Researcher: The target is a pyridoxamine 5'-phosphate oxidase family protein from Streptomyces.

Target sequence: MPSGDQLQDERLAFELLGRTDYGRVATSMRALPFLAAARHVVVDGRILLRMHKGYGYHEACIGSVVAYGADNLSAETARTGQWTVQFVGLCEAIEPTTAELELFGPGPHYVDGELYDPVYMRIEPQLATVHTLYGGRQRQLQRTF

Starting minibinder: NEDIPYTDEQFVIALAHLKSMAAFIAEVEGKFDPKVYAKYVEQYDRDLAIYLRNKAQRKRANQ

A model of the two together, with the target as the first chain:
């Protein structure tokens, strides 16, 4: 069974992720490292992602074990201090429910001059890591990669 | 595109990435859901095959 610290870290990681709208998925493309931006929502311990299909990046993510990360490092008024989160898990294509679509909200109208064409995925994390950067004392509860 | 040859820099990067993937596979062996672990090993094997194909192509081109 996971330790109490690991369960607390997992809960915190999802809570922090849910405070943000965008993150970065890391995977590989032709055996080279690759990073892509995504809109995310957190639902029932799962990360749902939305990307513009026209980029083609979803093809490198679907069926792959990916890392997904987000942070508040650029937020000027982060009242709870600064943090980063990252997750590792299998990424699969999904057809979102109507309720899930409402959580994502509308996307942009255009992306690089094309009409926005969303594709949706889900990550079911196997690992979750949180780093906190606030205060003078470091109390890291997570491993880093 | 899989048919585009690697640059010299891409050979270095791809090898480093594969080594990192192999290290992670060893680290999480027995710790992940077996189905998810198998998918990551398959991902590694596909990427290794791409790398080796590019290496063979470069060797032939240099002859």
């Amino acid at each position: 069974m996971p330790s109490g610290d690991q369960l607390q870290d997992e809960r915190l990681a999802f809570e922090l992720l849910g405070r943000t709208d965008y993150g970065r998925v890391a995977t590989s493309m032709r055996a080279l490292p690759f990073l892509a931006a995504a809109r995310h929502v957190v639902v029932d311990g799962r990360i749902l992602l939305r990307m513009h299909k026209g980029y083609g990046y979803h093809e490198a993510c679907i069926g792959s074990v990916v890392a997904y990360g987000a942070d508040n490092l650029s937020a000027e008024t982060a009242r709870t201090g600064q943090w980063t989160v990252q997750f590792v898990g299998l990424c699969e294509a999904i057809e979102p429910t109507t309720a899930e679509l409402e959580l994502f909200g509308p996307g942009p109208h255009y992306v690089d001059g094309e009409l926005y064409d969303p594709v949706y995925m889900r990550i079911e994390p196997q690992l979750a890591t949180v780093h906190t950067l606030y205060g003078g004392r470091q109390r890291q509860l997570q491993r880093t990669f | 595109n899989e048919d585009i040859p690697y640059t010299d820099e891409q050979f270095v990067i791809a090898l480093a990435h594969l080594k990192s993937m192999a290290a992670f596979i060893a680290e999480v062996e027995g710790k992940f859901d077996p189905k998810v672990y198998a998918k990551y090993v398959e991902q590694y094997d596909r990427d290794l095959a791409i790398y080796l194909r590019n290496k063979a192509q470069r060797k032939r081109a240099n002859q």

Modeller: All structures and outcomes here come from computational predictions of the binding interface, not from measurements.

Researcher: For binding to the target, is the Ile13Leu and Asp33Ser mutant an upgrade or a downgrade?

Modeller: A predicted downgrade, so the starting design remains our template, the best so far. In the binder's first helix, Ile13 rests against target Leu32 and Pro33, whereas leucine only grazes Leu32. Binder loop position 33 keeps its backbone hydrogen bond to target Gln126. Elsewhere, binder His17 and Leu18 gain contacts, but Phe24 loses target Leu127. Poorer packing at 13 is a plausible cause, though neither substitution is isolated.

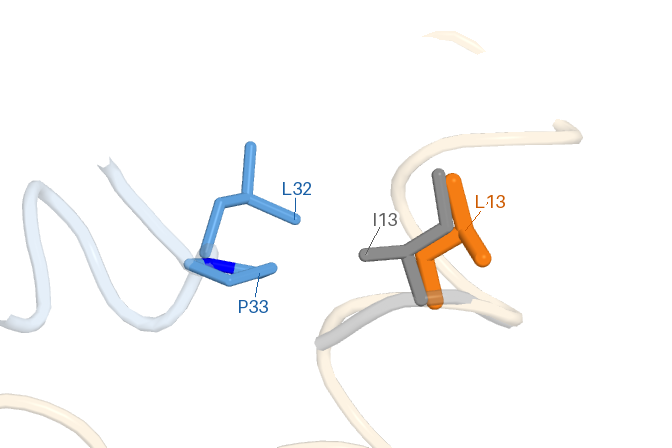
Ile13Leu beside target Leu32 and Pro33, with the old side chain gray, the new one orange and target residues blue. Here and below, any dashes link polar atoms that lie close in one sampled model; the description keeps to bonds found in a majority of the models.

Researcher: Would you classify Gln10Leu with His17Met as affinity-enhancing, affinity-reducing or neutral?

Modeller: Strongly affinity-reducing, in the prediction. Along the template's first helix, Gln10 touches target Leu32, and His17 lies against target Ser28 and Pro33. The mutant cannot be placed reliably on the target, so its contacts are unknown, and either substitution could be responsible.

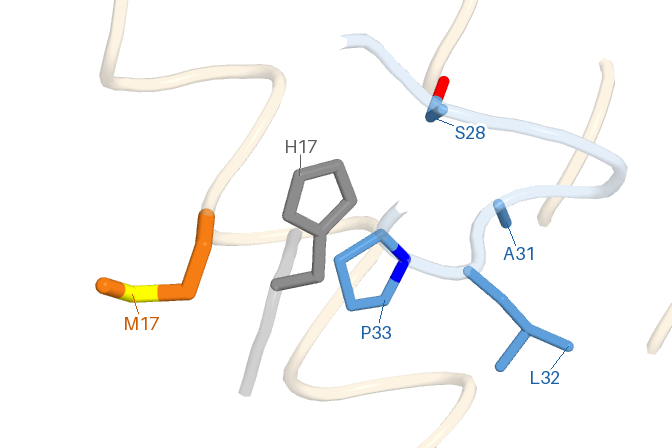
His17Met laid onto the template's pose, near target Ser28, Ala31, Leu32 and Pro33.

Researcher: If the Glu27Trp and Gln43Tyr mutant were made, would it lose grip?

Modeller: Yes, its predicted grip loosens greatly. Binder Glu27, in the first helix, has no steady target contact. Gln43, in the second, touches target Ser64 and hydrogen-bonds to the backbone of Val65. Tyrosine may be too bulky there, but with paired substitutions and no dependable pose, that is a guess.

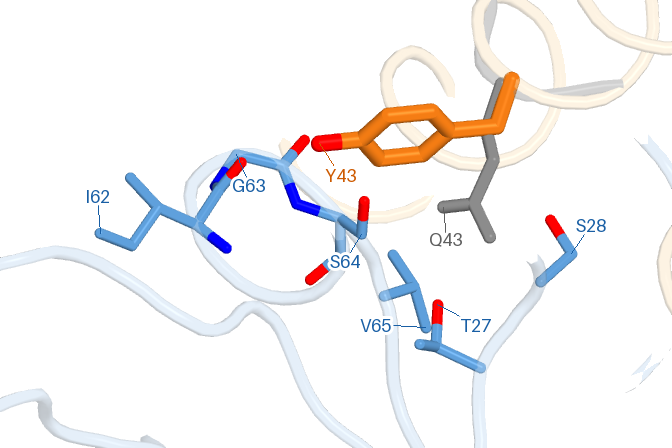
Gln43Tyr laid onto the template's pose, near target Ser28, Gly63, Ser64 and Val65.

Researcher: What's the verdict on Asp33Gln?

Modeller: Neutral, with predicted binding about the same. This binder loop residue keeps its backbone hydrogen bond to target Gln126. Glutamine adds some packing against that residue, to no evident benefit, so the template keeps aspartate.

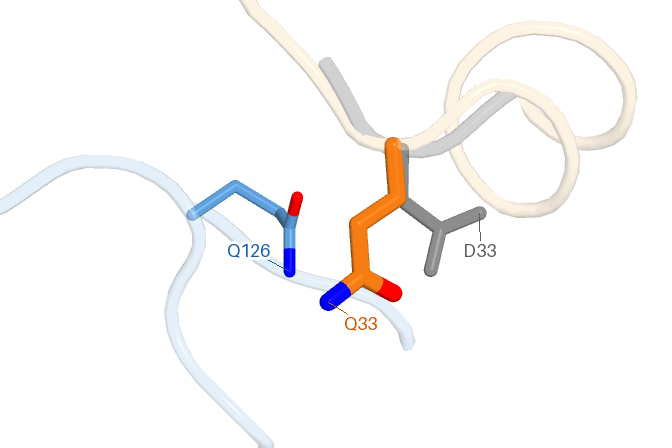
Asp33Gln beside target Gln126.

Researcher: Is Asp33Leu an upgrade or a downgrade?

Modeller: Neither; the prediction is a sideways move. Leucine also leans on target Gln126 and preserves the hydrogen bond. That bond uses the binder's main chain, which probably explains why acidic, neutral polar and hydrophobic side chains fare alike.

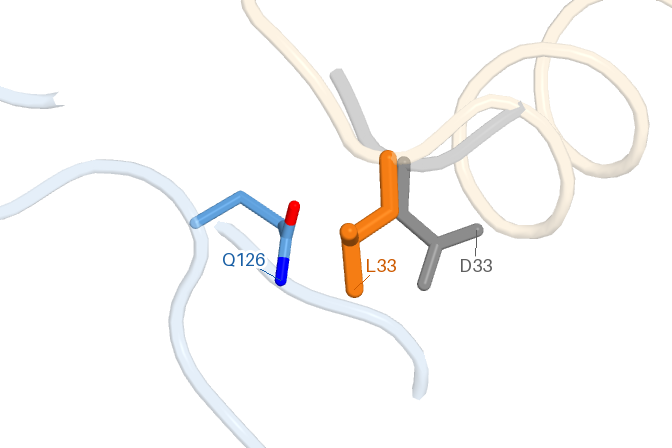
Asp33Leu beside target Gln126.

Researcher: How would you classify the effect of Glu27Gln with Phe32Tyr on affinity?

Modeller: It is predicted to be affinity-reducing. Binder Glu27 has no stable partner on the target, while Phe32, in the binder's loop, nestles against target Val88, Gln126 and Leu127. A hydroxyl may suit that largely hydrophobic patch poorly. However, the mutant's placement is uncertain, and the substitutions cannot be judged separately.

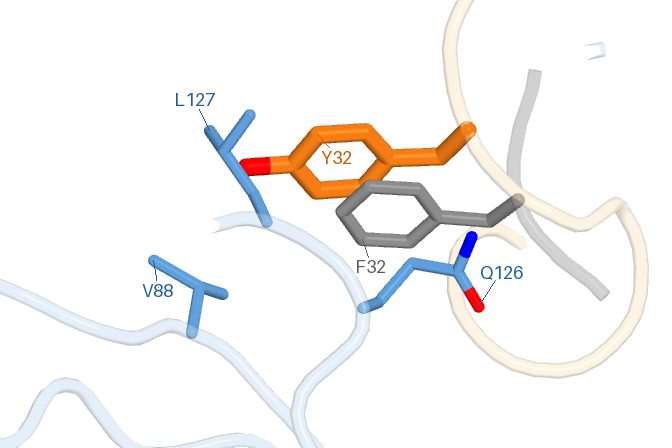
Phe32Tyr with target Val88, Gln126 and Leu127.

Researcher: Would Gln43Asn lose grip on the target?

Modeller: No, its grip is expected to tighten, and this mutant becomes the template. Asparagine retains the contact with target Ser64 and the hydrogen bond to the Val65 backbone, and also bonds to the backbone of Gly63. Shorter by a methylene, it seems to position its amide better against this strand.

Other contacts shift too. Binder His17 now hydrogen-bonds to target Ser28 and touches Leu32. Target Ala31 gains contact with binder Ile50, while losing its contact with Ala14 and its hydrogen bond with Asp47.

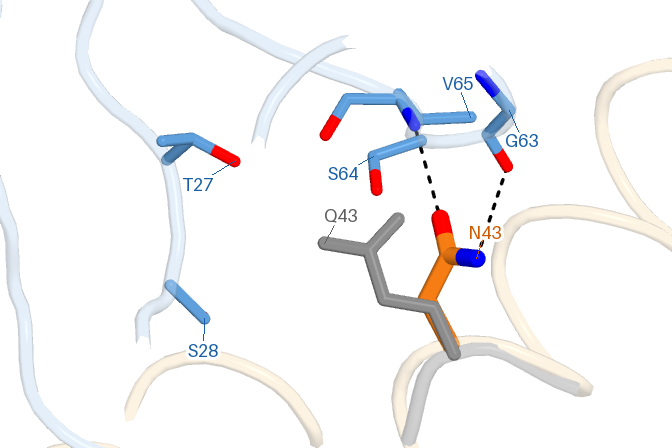
Gln43Asn with target Ser28, Gly63, Ser64 and Val65.

Researcher: What's the verdict on Phe32Met?

Modeller: Unfavourable, with weaker predicted binding. Methionine still reaches target Gln126 and Leu127 but misses Val88. Binder Val36 also loses target Leu90, and binder Ile50 loses target Ala31. A flexible chain may brace this loop less well than a ring does.

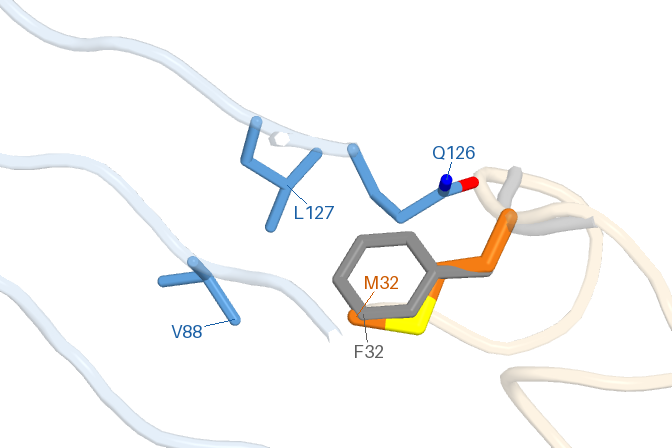
Phe32Met with target Val88, Gln126 and Leu127.

Researcher: Is Asn54Gln with Arg58Ala an upgrade or a downgrade?

Modeller: A predicted upgrade, and both substitutions join the template. They sit in the binder's second helix, where position 54 only brushes target Arg30 before and after, and position 58 makes no lasting contact. The contacts don't explain the gain. Removing a positive charge might ease repulsion from target Arg30, and both new residues generally suit helices, but neither can be credited alone.

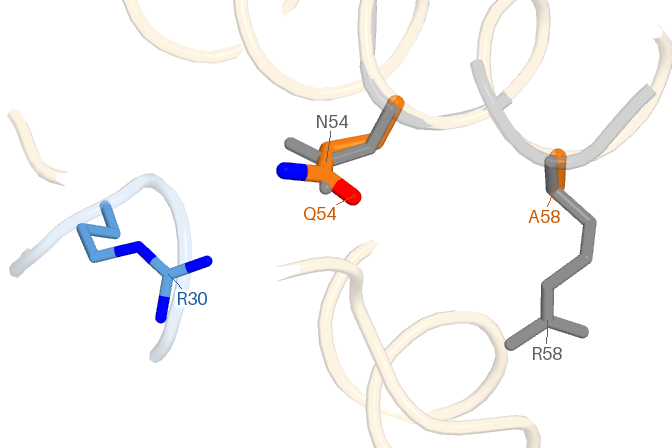
Asn54Gln and Arg58Ala with target Arg30.

Researcher: Is Lys59Leu affinity-enhancing, affinity-reducing or neutral?

Modeller: Neutral as modelled, so lysine stays. Neither side chain engages the target from this spot near the end of the binder's second helix, which fits the lack of effect.

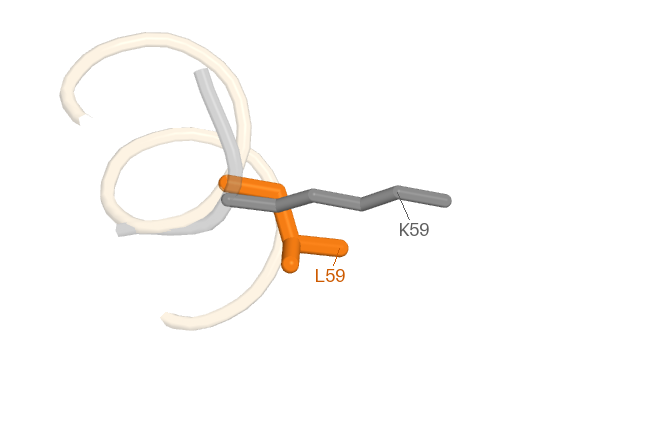
Lys59Leu, with no target residue close enough to be drawn.

Researcher: If His17Ser were made, would it lose grip?

Modeller: Yes, its computed grip loosens. The template's His17 hydrogen-bonds to target Ser28 while lying against Leu32 and Pro33. Serine merely skims target Ala31 and Pro33. Although polar, it is apparently too short to replace either the ring's hydrogen bond or its packing.

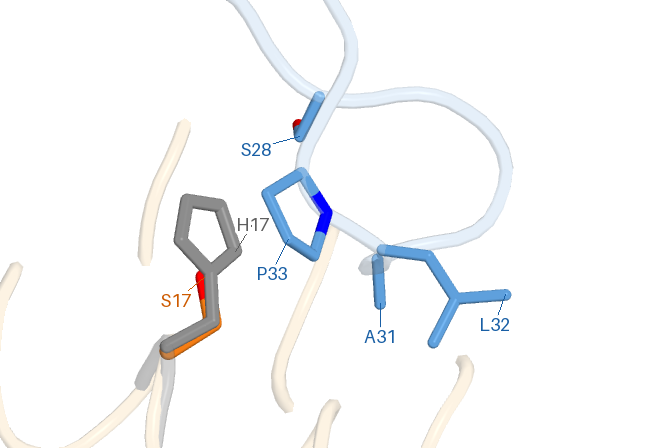
His17Ser with target Ser28, Ala31, Leu32 and Pro33.

Researcher: What's the verdict on Asn43Lys?

Modeller: Unfavourable: modelled binding weakens. Lysine still touches target Ser64, but trades the hydrogen bonds with the Gly63 and Val65 backbone for bonds to the backbone and side chain of target Ser28. Binder His17 also shifts from target Leu32 to Ala31. The new bonds seem not to compensate for those lost along the strand.

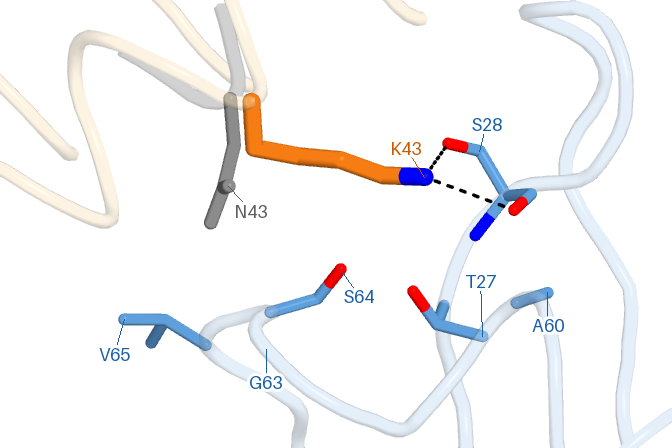
Asn43Lys with target Ser28, Gly63, Ser64 and Val65.

Researcher: Is Asn43Gln an upgrade or a downgrade on this template?

Modeller: A predicted downgrade, so asparagine stays. Glutamine keeps the contact with target Ser64 and the bond to Val65 but loses the bond to Gly63, and binder His17 parts from target Leu32. Since both side chains end in an amide, length is the likely difference.

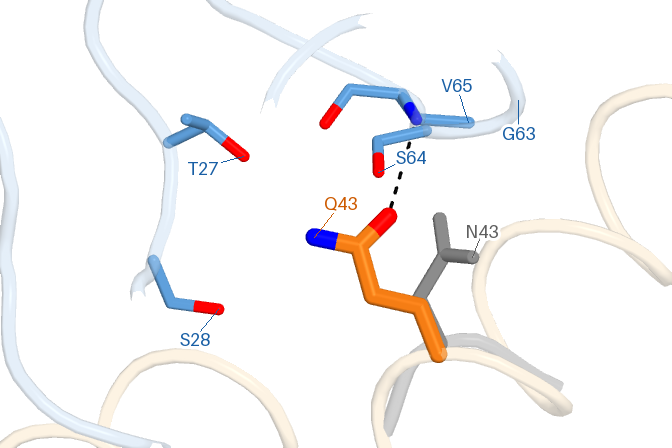
Asn43Gln with target Ser28, Gly63, Ser64 and Val65.

Researcher: How would you classify Phe32Ile for affinity?

Modeller: Neutral in the prediction, and phenylalanine stays. In this template, Phe32 meets target Val88 and Gln126, while isoleucine meets Gln126 and Leu127. Methionine has those same partners yet fares worse, so losing Val88 cannot be the whole explanation there. Isoleucine's stiffer, branched shape may support the loop better than methionine's.

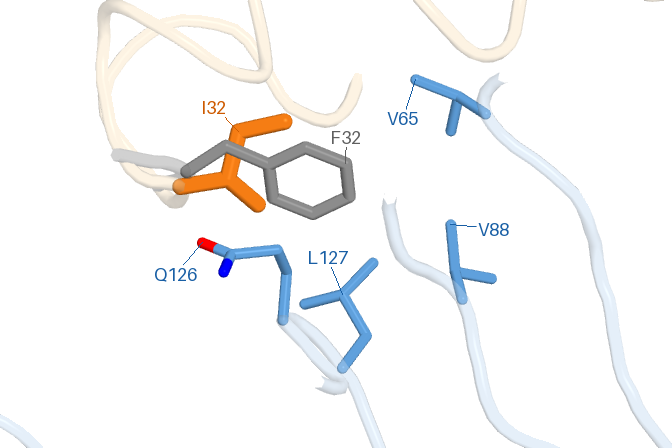
Phe32Ile with target Val65, Val88, Gln126 and Leu127.

Researcher: Would Gln10Asp lose grip on the target?

Modeller: No, its predicted grip tightens, and the substitution enters the template. Both side chains touch target Leu32 from the binder's first helix, so the contacts offer no explanation. A negative charge might complement target Arg30 or stabilize the start of the helix, but no salt bridge appears.

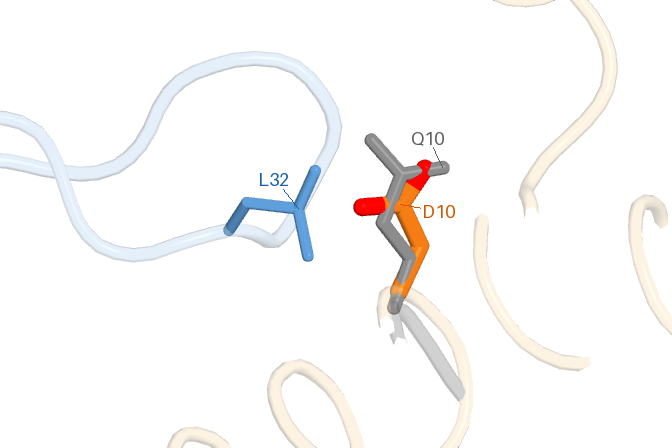
Gln10Asp beside target Leu32.

Researcher: With Asp10 in the binder, what's the verdict on Asn43Gln?

Modeller: Unfavourable, with far weaker predicted binding. Glutamine again holds target Ser64 and Val65 but gives up the bond to the Gly63 backbone. This time binder His17 loses both its contact with target Leu32 and its hydrogen bond to Ser28, against which it now simply rests. That further loss may account for the larger drop, and it suggests that binder positions 17 and 43 are coupled.

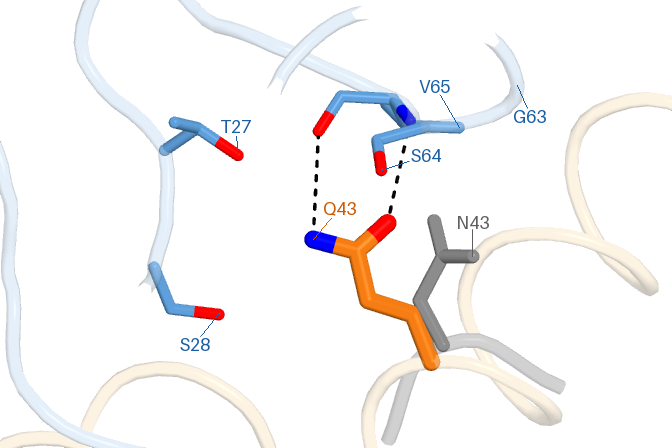
Asn43Gln near target Ser28, Gly63, Ser64 and Val65.

Researcher: Which design is best overall?

Modeller: The one carrying Gln10Asp, Gln43Asn, Asn54Gln and Arg58Ala. It is predicted to bind far better than the start, and its interface is modelled with confidence.

Its sequence: NEDIPYTDEDFVIALAHLKSMAAFIAEVEGKFDPKVYAKYVENYDRDLAIYLRQKAQAKRANQ

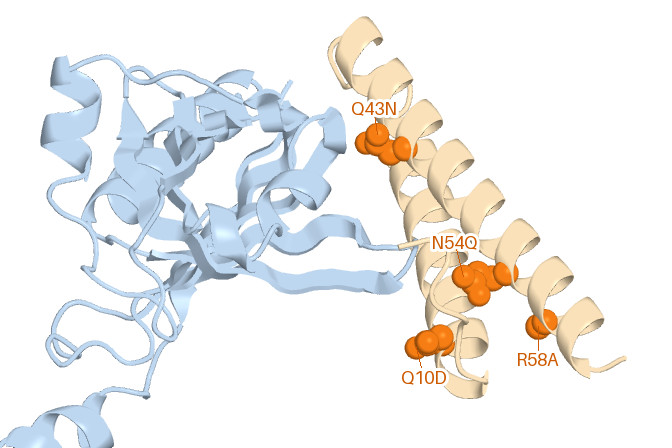
The whole final complex, with the target pale blue, the binder pale orange and side chains that differ from the start as orange spheres.

Researcher: What does this target want from a binder?

Modeller: The predictions favor a short amide, asparagine, at binder position 43, bonding to the backbone of target Gly63 and Val65. They also favor histidine at 17, bonding to target Ser28 and joining binder Ile13 against target Leu32 and Pro33. At binder position 32, a fairly rigid hydrophobic residue, phenylalanine or isoleucine, suits the patch formed by target Val88, Gln126 and Leu127. Aspartate at binder position 10 and the Gln54 and Ala58 pair are favored for less certain reasons.

Other contacts support the modelled interface but are not varied. Binder Asn1, Ile4, Tyr6 and Ile50 meet target Arg30, and binder Asp47 bonds to target Ser28. Binder Phe24, Val36, Lys39 and Tyr40 cover hydrophobic residues on the target's strands. Binder positions 33 and 59 look tolerant.

The predictions argue against glutamine or lysine at binder position 43, serine at 17 and methionine at 32. Ile13Leu with Asp33Ser, Gln10Leu with His17Met, Glu27Trp with Gln43Tyr, and Glu27Gln with Phe32Tyr are also disfavored, though only as pairs.